# Changing a nanobody against a bacterial winged helix-turn-helix protein

The target is a bacterial winged helix-turn-helix domain-containing protein, or possibly one domain of it.

Target sequence: MYLDYNNRIAFHKNRKINLTVKEFDILFFLASYPGQVFTHRQIYETVWGKEYFCDEGNVTAHIGHIRKKIELDPRNPVFIQTVRGIGYKFAKK

Starting nanobody, numbered sequentially along the chain: QVQLQESGGGLVQPGGSLRLSCAASGRTISNYDVSWFRQAPGKEREFVAVARWGGGRSFYADSVQGRFTVSRDDAKNTVYLQMNSLKPEDTAVYYCAIIKRRIREGNTAYWGQGTQVTVSA

Here is the predicted structure of the unmutated complex.
């Protein structure tokens, strides 16, 4: 997978992936730190630039949308992995 | 050519403090996240802390939260890691990393050579 922050470009298997502004920012953030688990709060505050207070479903919904675009099977993700009860991580390798 | 030089490592007793420095050259860090990672013998390299560019909120691994503080001085092109209340579990080689703006399958950062931190009685 190839990500270019400055040009906001994402490719997987030589196919351009069309991401919204927030979807790209989440994917780029997670992919920058493979294997590191981030909580909903950490993802929200990093990407929205605001203090997290009442938006628990927003991060989850965006992750779902990203998975539909990058995962072969969004129900069995290999790139963005859920760590139950904690948050999300980008897979190593 | 980007180069990162870590310094400030050494031998310290439990409960002690150290301040690590990461001096960057060949590229200004003002528009880049700069992170600290560490690798203990026989373990994988793990994230420690990140100094976010543009006034972004720093964040830390759970194991160091409240004990370590990351900071940056963009004018000196340098990032610091203040390590307080050190524990034997903090013993590792500490690396700084400039997080790339282009990610190609697992190639996420420019890495320094590391500085050894040893915490023992």
């Amino acid at each position: 997978m190839y990500l270019d922050y400055n040009n906001r470009i994402a490719f997987h298997k030589n196919r351009k992936i069309n991401l919204t502004v927030k979807e790209f920012d989440i994917l780029f953030f997670l992919a920058s730190y493979p294997g590191q688990v981030f909580t909903h709060r950490q993802i929200y505050e990093t990407v929205w630039g605001k203090e997290y207070f009442c938006d628990e479903g927003n991060v989850t919904a965006h992750i779902g949308h990203i998975r539909k675009k990058i995962e072969l099977d969004p129900r069995n993700p290999v790139f963005i992995q859920t760590v139950r009860g904690i948050g999300y991580k980008f897979a190593k390798k | 050519q980007v180069q990162l030089q870590e310094s400030g490592g050494g031998l310290v007793q439990p409960g002690g403090s150290l301040r690590l420095s990461c001096a960057a050259s060949g590229r200004t860090i003002s528009n880049y996240d700069v992170s600290w990672f560490r690798q203990a013998p026989g373990k994988e390299r793990e994230f420690v802390a990140v100094a976010r560019w543009g006034g972004g909120r720093s964040f830390y691994a759970d194991s160091v939260q409240g004990r370590f503080t990351v900071s940056r001085d963009d004018a000196k092109n340098t990032v610091y890691l203040q390590m307080n209340s050190l524990k034997p579990e903090d013993t590792a080689v500490y690396y700084c990393a400039i997080i790339k703006r282009r990610i190609r399958e697992g190639n996420t950062a420019y890495w320094g050579q590391g500085t050894q931190v040893t915490v023992s009685a």

All structures here, and all judgments of how a change affects binding, are computed rather than measured.

## Lys100His + Arg101Ile + Thr108Arg

Compared with the starting nanobody, Lys100His + Arg101Ile + Thr108Arg produces far looser predicted binding. In the binder's CDR3 loop, Arg101 originally lies against target Tyr5 and shares a backbone hydrogen bond with it. Binder Thr108 rests on target Ser32 and Pro34, while Lys100 only grazes the surface. The mutant cannot be placed reliably, so the cause is unclear.

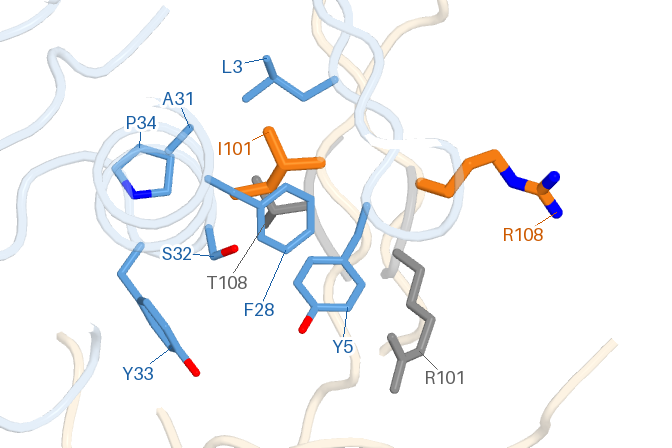
Arg101Ile and Thr108Arg overlaid on the earlier pose near target Tyr5, Ser32 and Pro34, with old side chains gray, new ones orange and target residues blue. Throughout, dashed lines are the polar contacts of just the one model drawn; only those that persist from model to model count as bonds in the text.

## Asn31Asp + Trp53Arg + Glu105Ala

Let's talk about Asn31Asp + Trp53Arg + Glu105Ala. It is predicted to hurt binding. Binder Ala105 keeps the backbone pairing with target Met1 but lacks glutamate's additional hydrogen bond there. That loss may outweigh a new bond from Arg53, in CDR2, to target Tyr5. Position 31, in CDR1, makes no lasting contact either way.

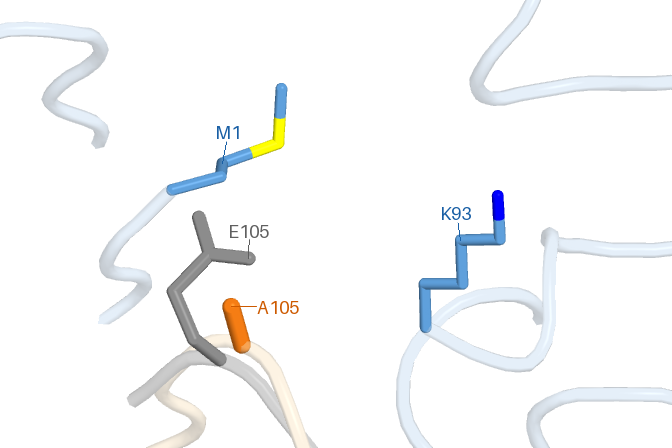
Glu105Ala beside target Met1 and Lys93.

## Lys100Thr + Arg102His

The model suggests that Lys100Thr + Arg102His leaves affinity lower than before. Binder position 100 remains peripheral. His102 touches target Tyr2 and hydrogen-bonds to Asp4, but arginine's salt bridge to that aspartate disappears. A mostly uncharged histidine is probably a poorer partner for the acid.

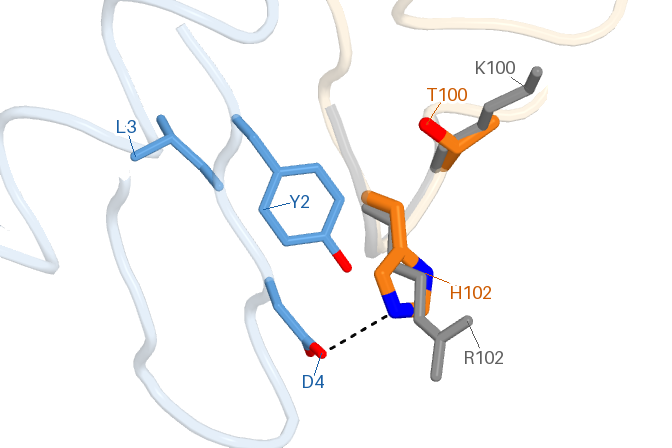
Arg102His and Lys100Thr with target Tyr2, Leu3 and Asp4.

## Trp53Pro + Arg57Tyr + Phe59Ile

For Trp53Pro + Arg57Tyr + Phe59Ile, the computed verdict is neutral for binding. In CDR2, position 57 trades a salt bridge with target Glu45 for packing there and along the Gly49 to Glu51 loop. Ile59 keeps target Phe38 and swaps Phe29 for Gln42, while Pro53 gives up only a glancing contact. Gains and losses may cancel, and the changes are not kept.

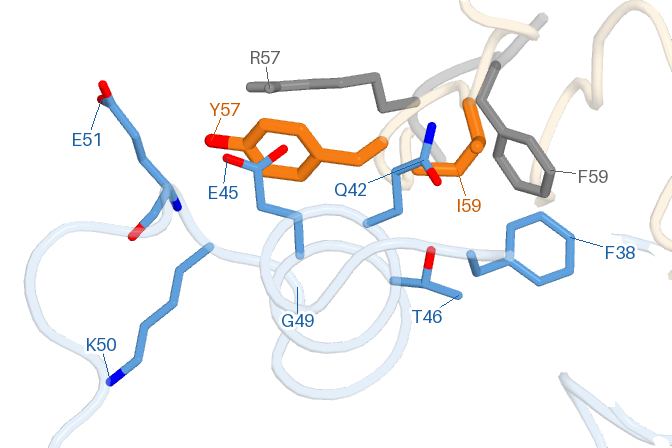
Arg57Tyr and Phe59Ile near target Phe38, Gln42, Glu45 and Glu51.

## Phe59Tyr + Arg101Asn + Arg104Asn

Versus the parent sequence, still the starting nanobody, Phe59Tyr + Arg101Asn + Arg104Asn is predicted to be a much weaker binder. Binder Tyr59 leaves target Phe29 and Phe38 for Glu45. Asn101 keeps its backbone bond to target Tyr5 but loses the packing, while Asn104 still meets target Tyr2. Lost packing against aromatic rings may contribute.

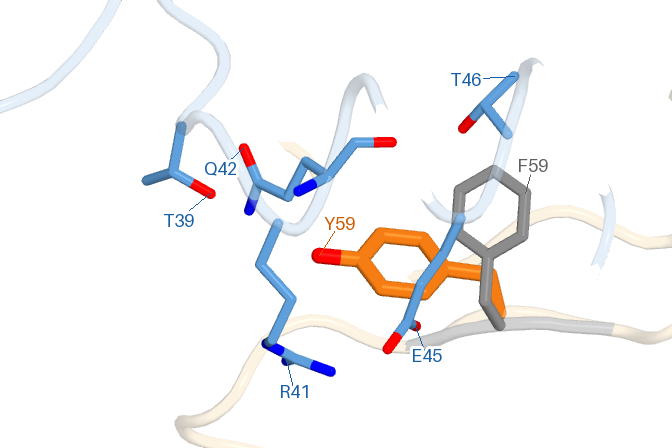
Phe59Tyr near target Gln42, Glu45 and Thr46, with the old binder overlaid on the new pose.

## Phe59Leu + Ile103Ser

Phe59Leu + Ile103Ser produces predicted binding about equal to the parent sequence's. Binder Leu59 holds target Phe29 but releases Phe38. Ser103 retains the backbone bond to target Leu3 while losing isoleucine's packing on Leu3, Phe28, Ala31 and Ser32. New contacts elsewhere, including binder Phe37 against target Tyr33, may compensate. The parent sequence stays.

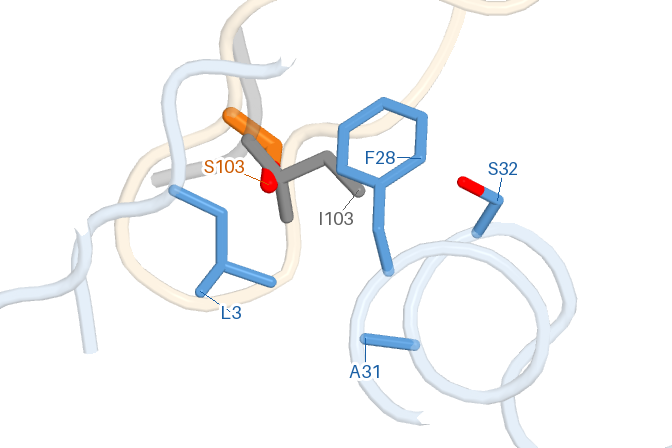
Ile103Ser among target Leu3, Phe28, Ala31 and Ser32.

## Asp33Ser + Arg104Lys + Thr108Tyr

Consider Asp33Ser + Arg104Lys + Thr108Tyr. It hurts modelled binding badly. Binder Ser33 loses a marginal contact, and Lys104 stays against target Tyr2. Tyr108 keeps target Ser32 but exchanges Pro34 for Ala31. Its ring may be too bulky here, though these modest shifts hardly explain so large a drop.

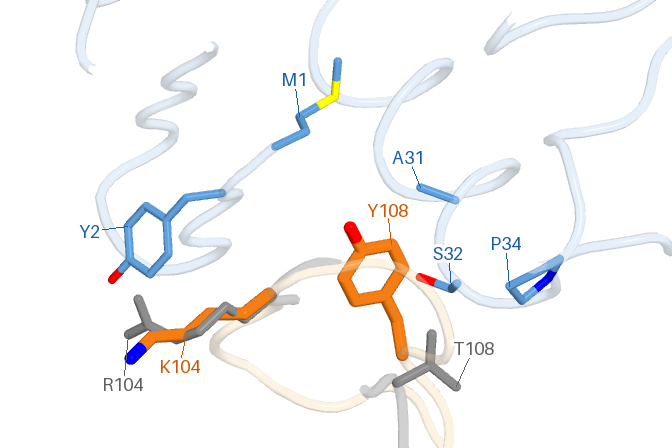
Thr108Tyr and Arg104Lys with target Tyr2, Ala31, Ser32 and Pro34.

## Ile99Asn + Glu105Tyr

The model suggests that Ile99Asn + Glu105Tyr lowers affinity. In CDR3, polar Asn99 gains a hydrogen bond to target Ser32 but loses packing on Tyr33. Binder Tyr105 only brushes target Met1, forfeiting the hydrogen bonds there, which may loosen this end of the loop.

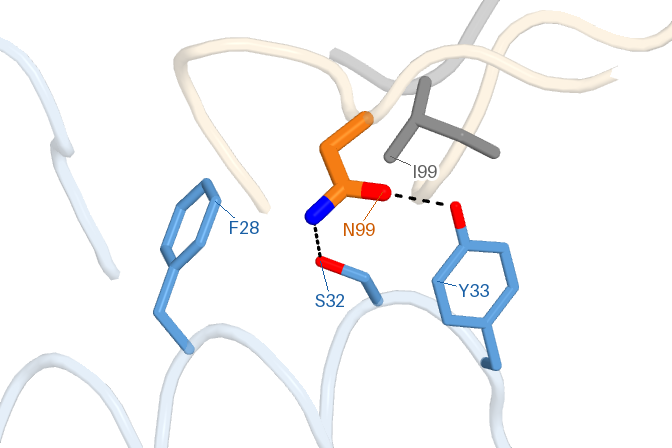
Ile99Asn beside target Phe28, Ser32 and Tyr33.

## Asp33Tyr + Ser35Phe + Arg101Trp

The predicted verdict on Asp33Tyr + Ser35Phe + Arg101Trp is strongly destabilizing for binding. In the parent sequence, Ser35 hydrogen-bonds to target Tyr33, Asp33 skims that same ring, and Arg101 engages target Tyr5. Three large aromatics could crowd the interface, but no dependable pose emerges to confirm it.

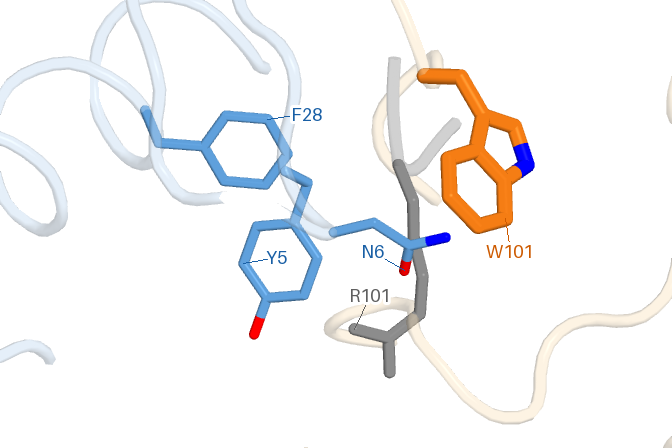
Arg101Trp with target Tyr5, Asn6 and Phe28.

## Asp33Asn + Val50Ile + Phe59Ile

Versus the parent sequence, Asp33Asn + Val50Ile + Phe59Ile is expected to bind about equally well. In CDR2, the larger Ile50 keeps target Tyr33 and also reaches Phe29. This may offset binder Ile59 leaving target Phe29 and Phe38 for Gln42. Binder Asn33 remains marginal, and nothing is carried forward.

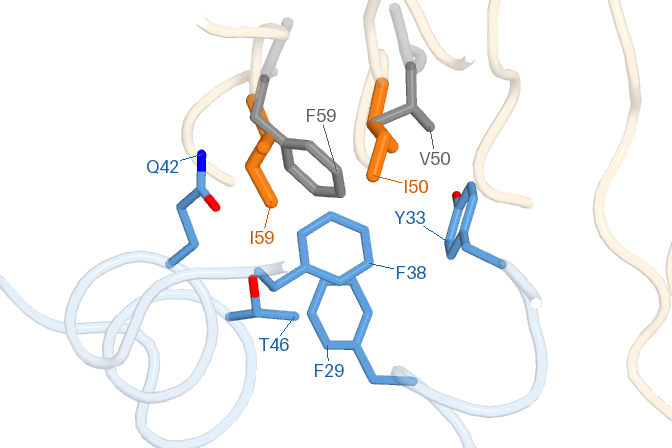
Phe59Ile and Val50Ile near target Phe29, Tyr33, Phe38 and Gln42.

## Arg52His + Ile103Val + Arg104Trp

Compared with the parent sequence, Arg52His + Ile103Val + Arg104Trp produces looser predicted binding. Binder His52 still grazes target Thr46, and Trp104 still covers target Tyr2. The shorter Val103 stops packing against target Leu3 and Ser32, but serine lost more in a neutral mutant. The broken backbone pairing between binder Glu105 and target Met1 also appeared in a neutral mutant, so neither loss clearly explains the result.

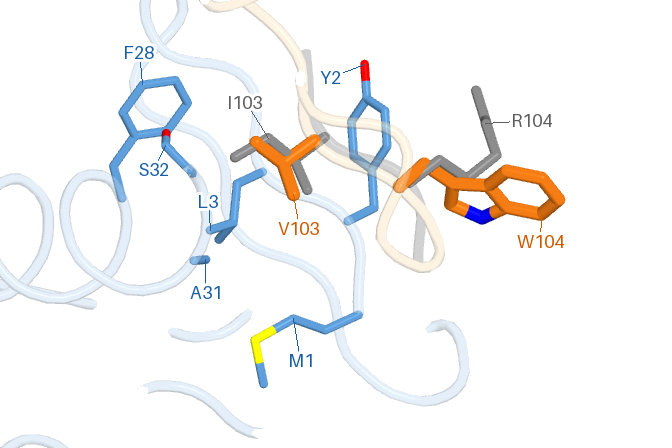
Ile103Val and Arg104Trp with target Tyr2, Leu3, Phe28 and Ala31.

## Arg52Ile + Arg102Lys

Let's look at Arg52Ile + Arg102Lys. It is predicted to weaken binding. Despite its positive charge, binder Lys102 lies against target Tyr2 and Asp4 without a salt bridge, suggesting that arginine's reach and shape matter. Ile52 makes no stable contact. The pose also moves, breaking the salt bridge from framework Glu44 to target Lys92.

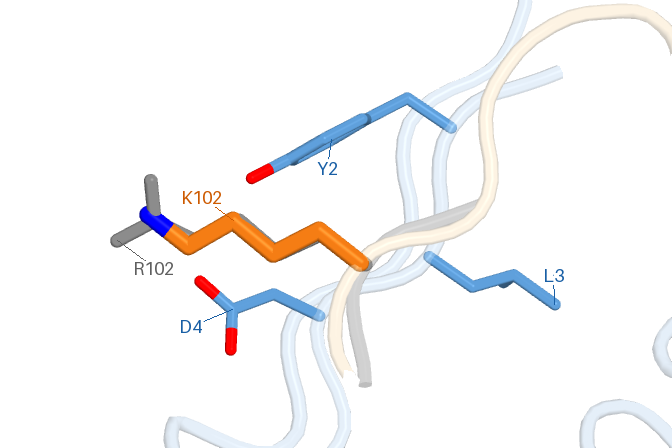
Arg102Lys beside target Tyr2, Leu3 and Asp4.

## Ile103Leu + Arg104Tyr

The model suggests that Ile103Leu + Arg104Tyr leaves affinity higher than before. Binder Leu103 keeps all of isoleucine's partners, Tyr104 stays on target Tyr2, and framework Phe37 picks up target Tyr33. With the contacts so similar, a better hydrophobic fit is only an inference. This mutant becomes the parent sequence.

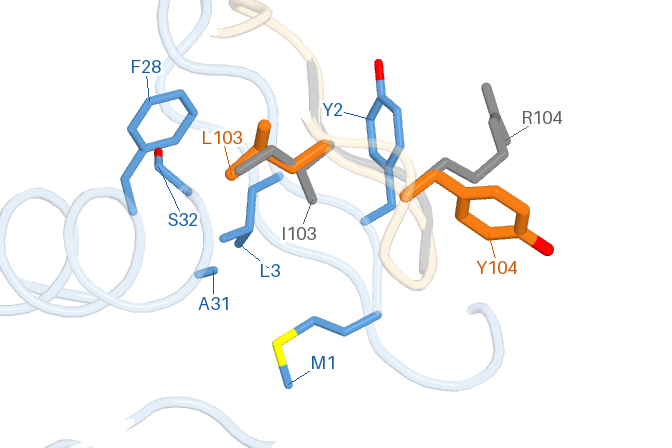
Ile103Leu and Arg104Tyr with target Tyr2, Leu3, Phe28, Ala31 and Ser32.

## Asp33Trp + Arg101Met + Thr108Ser

For Asp33Trp + Arg101Met + Thr108Ser, the computed verdict is strongly destabilizing for binding. The mutant has no trustworthy placement on the target. Replacing binder Arg101 may disturb its contact with target Tyr5, but added bulk at binder position 33 or the trimmed side chain at 108 could also contribute.

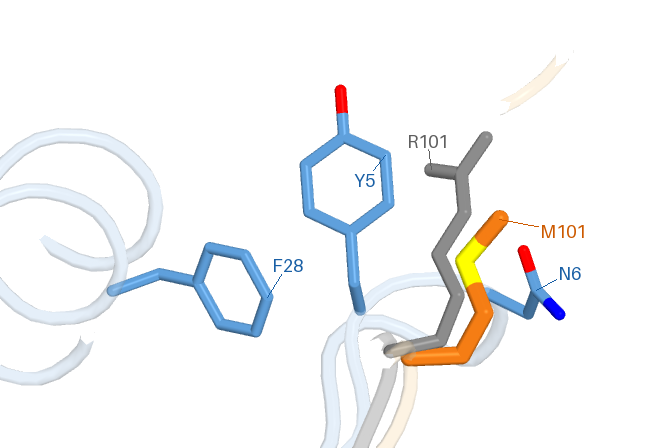
Arg101Met near target Tyr5, Asn6 and Phe28.

## Ile99Ala + Asn107Glu + Thr108Ser

Versus the parent sequence, Ile99Ala + Asn107Glu + Thr108Ser is predicted to be the stronger binder. In CDR3, Ala99 now only brushes target Tyr33, Glu107 skims target Ala31 and Pro34, and Ser108 keeps Pro34 but releases target Ser32.

The smaller side chains may let the nanobody settle differently. In its shifted pose, framework Phe37 gains target Gln36 and Phe38, and the binder's Arg45 backbone bonds to Gln36. Binder Ser35 loses its hydrogen bond to target Tyr33, and Glu44 its salt bridge. All three changes are carried forward.

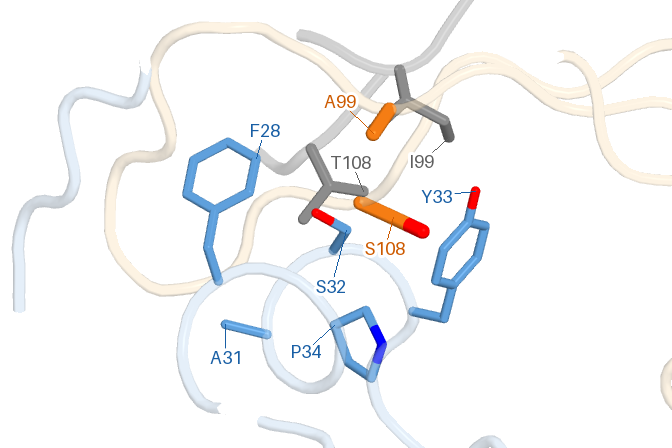
Thr108Ser and Ile99Ala beside target Ser32, Tyr33 and Pro34.

## Ser35Met + Arg57Lys + Glu105Phe

Compared with the updated parent sequence, Ser35Met + Arg57Lys + Glu105Phe produces tighter predicted binding. Where serine scarcely reached target Tyr33, the flexible Met35 of CDR1 nestles against target Phe29, Tyr33 and Phe38. Binder Phe105 loses glutamate's side-chain hydrogen bond but keeps the backbone pairing with target Met1, and packs against Met1, Phe79, Phe90 and Lys93. Lys57 moves the binder's salt bridge from target Glu45 to Glu51.

Covering both aromatic patches plausibly drives the gain, though no change is tested alone. All three are kept.

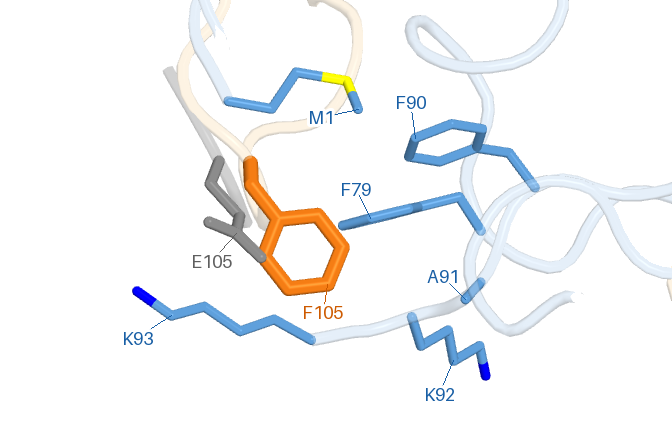
Glu105Phe among target Met1, Phe79, Phe90 and Lys93.

## The changes together

The best design carries Ser35Met + Arg57Lys + Ile99Ala + Ile103Leu + Arg104Tyr + Glu105Phe + Asn107Glu + Thr108Ser. It is predicted to bind far better than the starting nanobody, with a confidently modelled interface.

Final sequence: QVQLQESGGGLVQPGGSLRLSCAASGRTISNYDVMWFRQAPGKEREFVAVARWGGGKSFYADSVQGRFTVSRDDAKNTVYLQMNSLKPEDTAVYYCAIAKRRLYFGESAYWGQGTQVTVSA

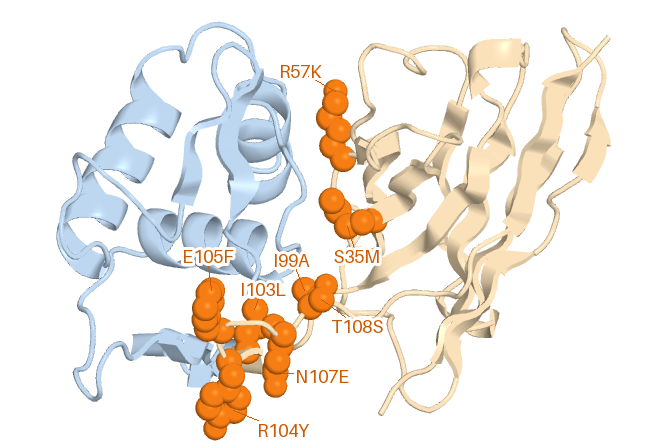
The whole final complex, with the target pale blue, the binder pale orange and side chains that differ from the start as orange spheres.

## What this target wants

Every mutant combines changes, so preferences at single positions are inferences. The predictions favor a CDR3 whose backbone at 101, 103 and 105 pairs with target Tyr5, Leu3 and Met1. Along it, they favor arginine at 101 against target Tyr5, arginine at 102 for target Asp4, leucine at 103 against the helix bearing target Phe28, tyrosine at 104 on target Tyr2, and phenylalanine at 105 for target Phe79 and Phe90.

They also favor small side chains at binder positions 99 and 108, with Met35, Phe37 and Phe47 covering the aromatic surface around target Tyr33 and Phe38. A positive residue at binder position 57 suits the nearby target glutamates, though it appears dispensable.

The predictions argue against replacing binder Arg101 or putting a large residue at 108, since every such mutant fares far worse. Losing the salt bridge at 102 also looks costly, even when the charge is preserved.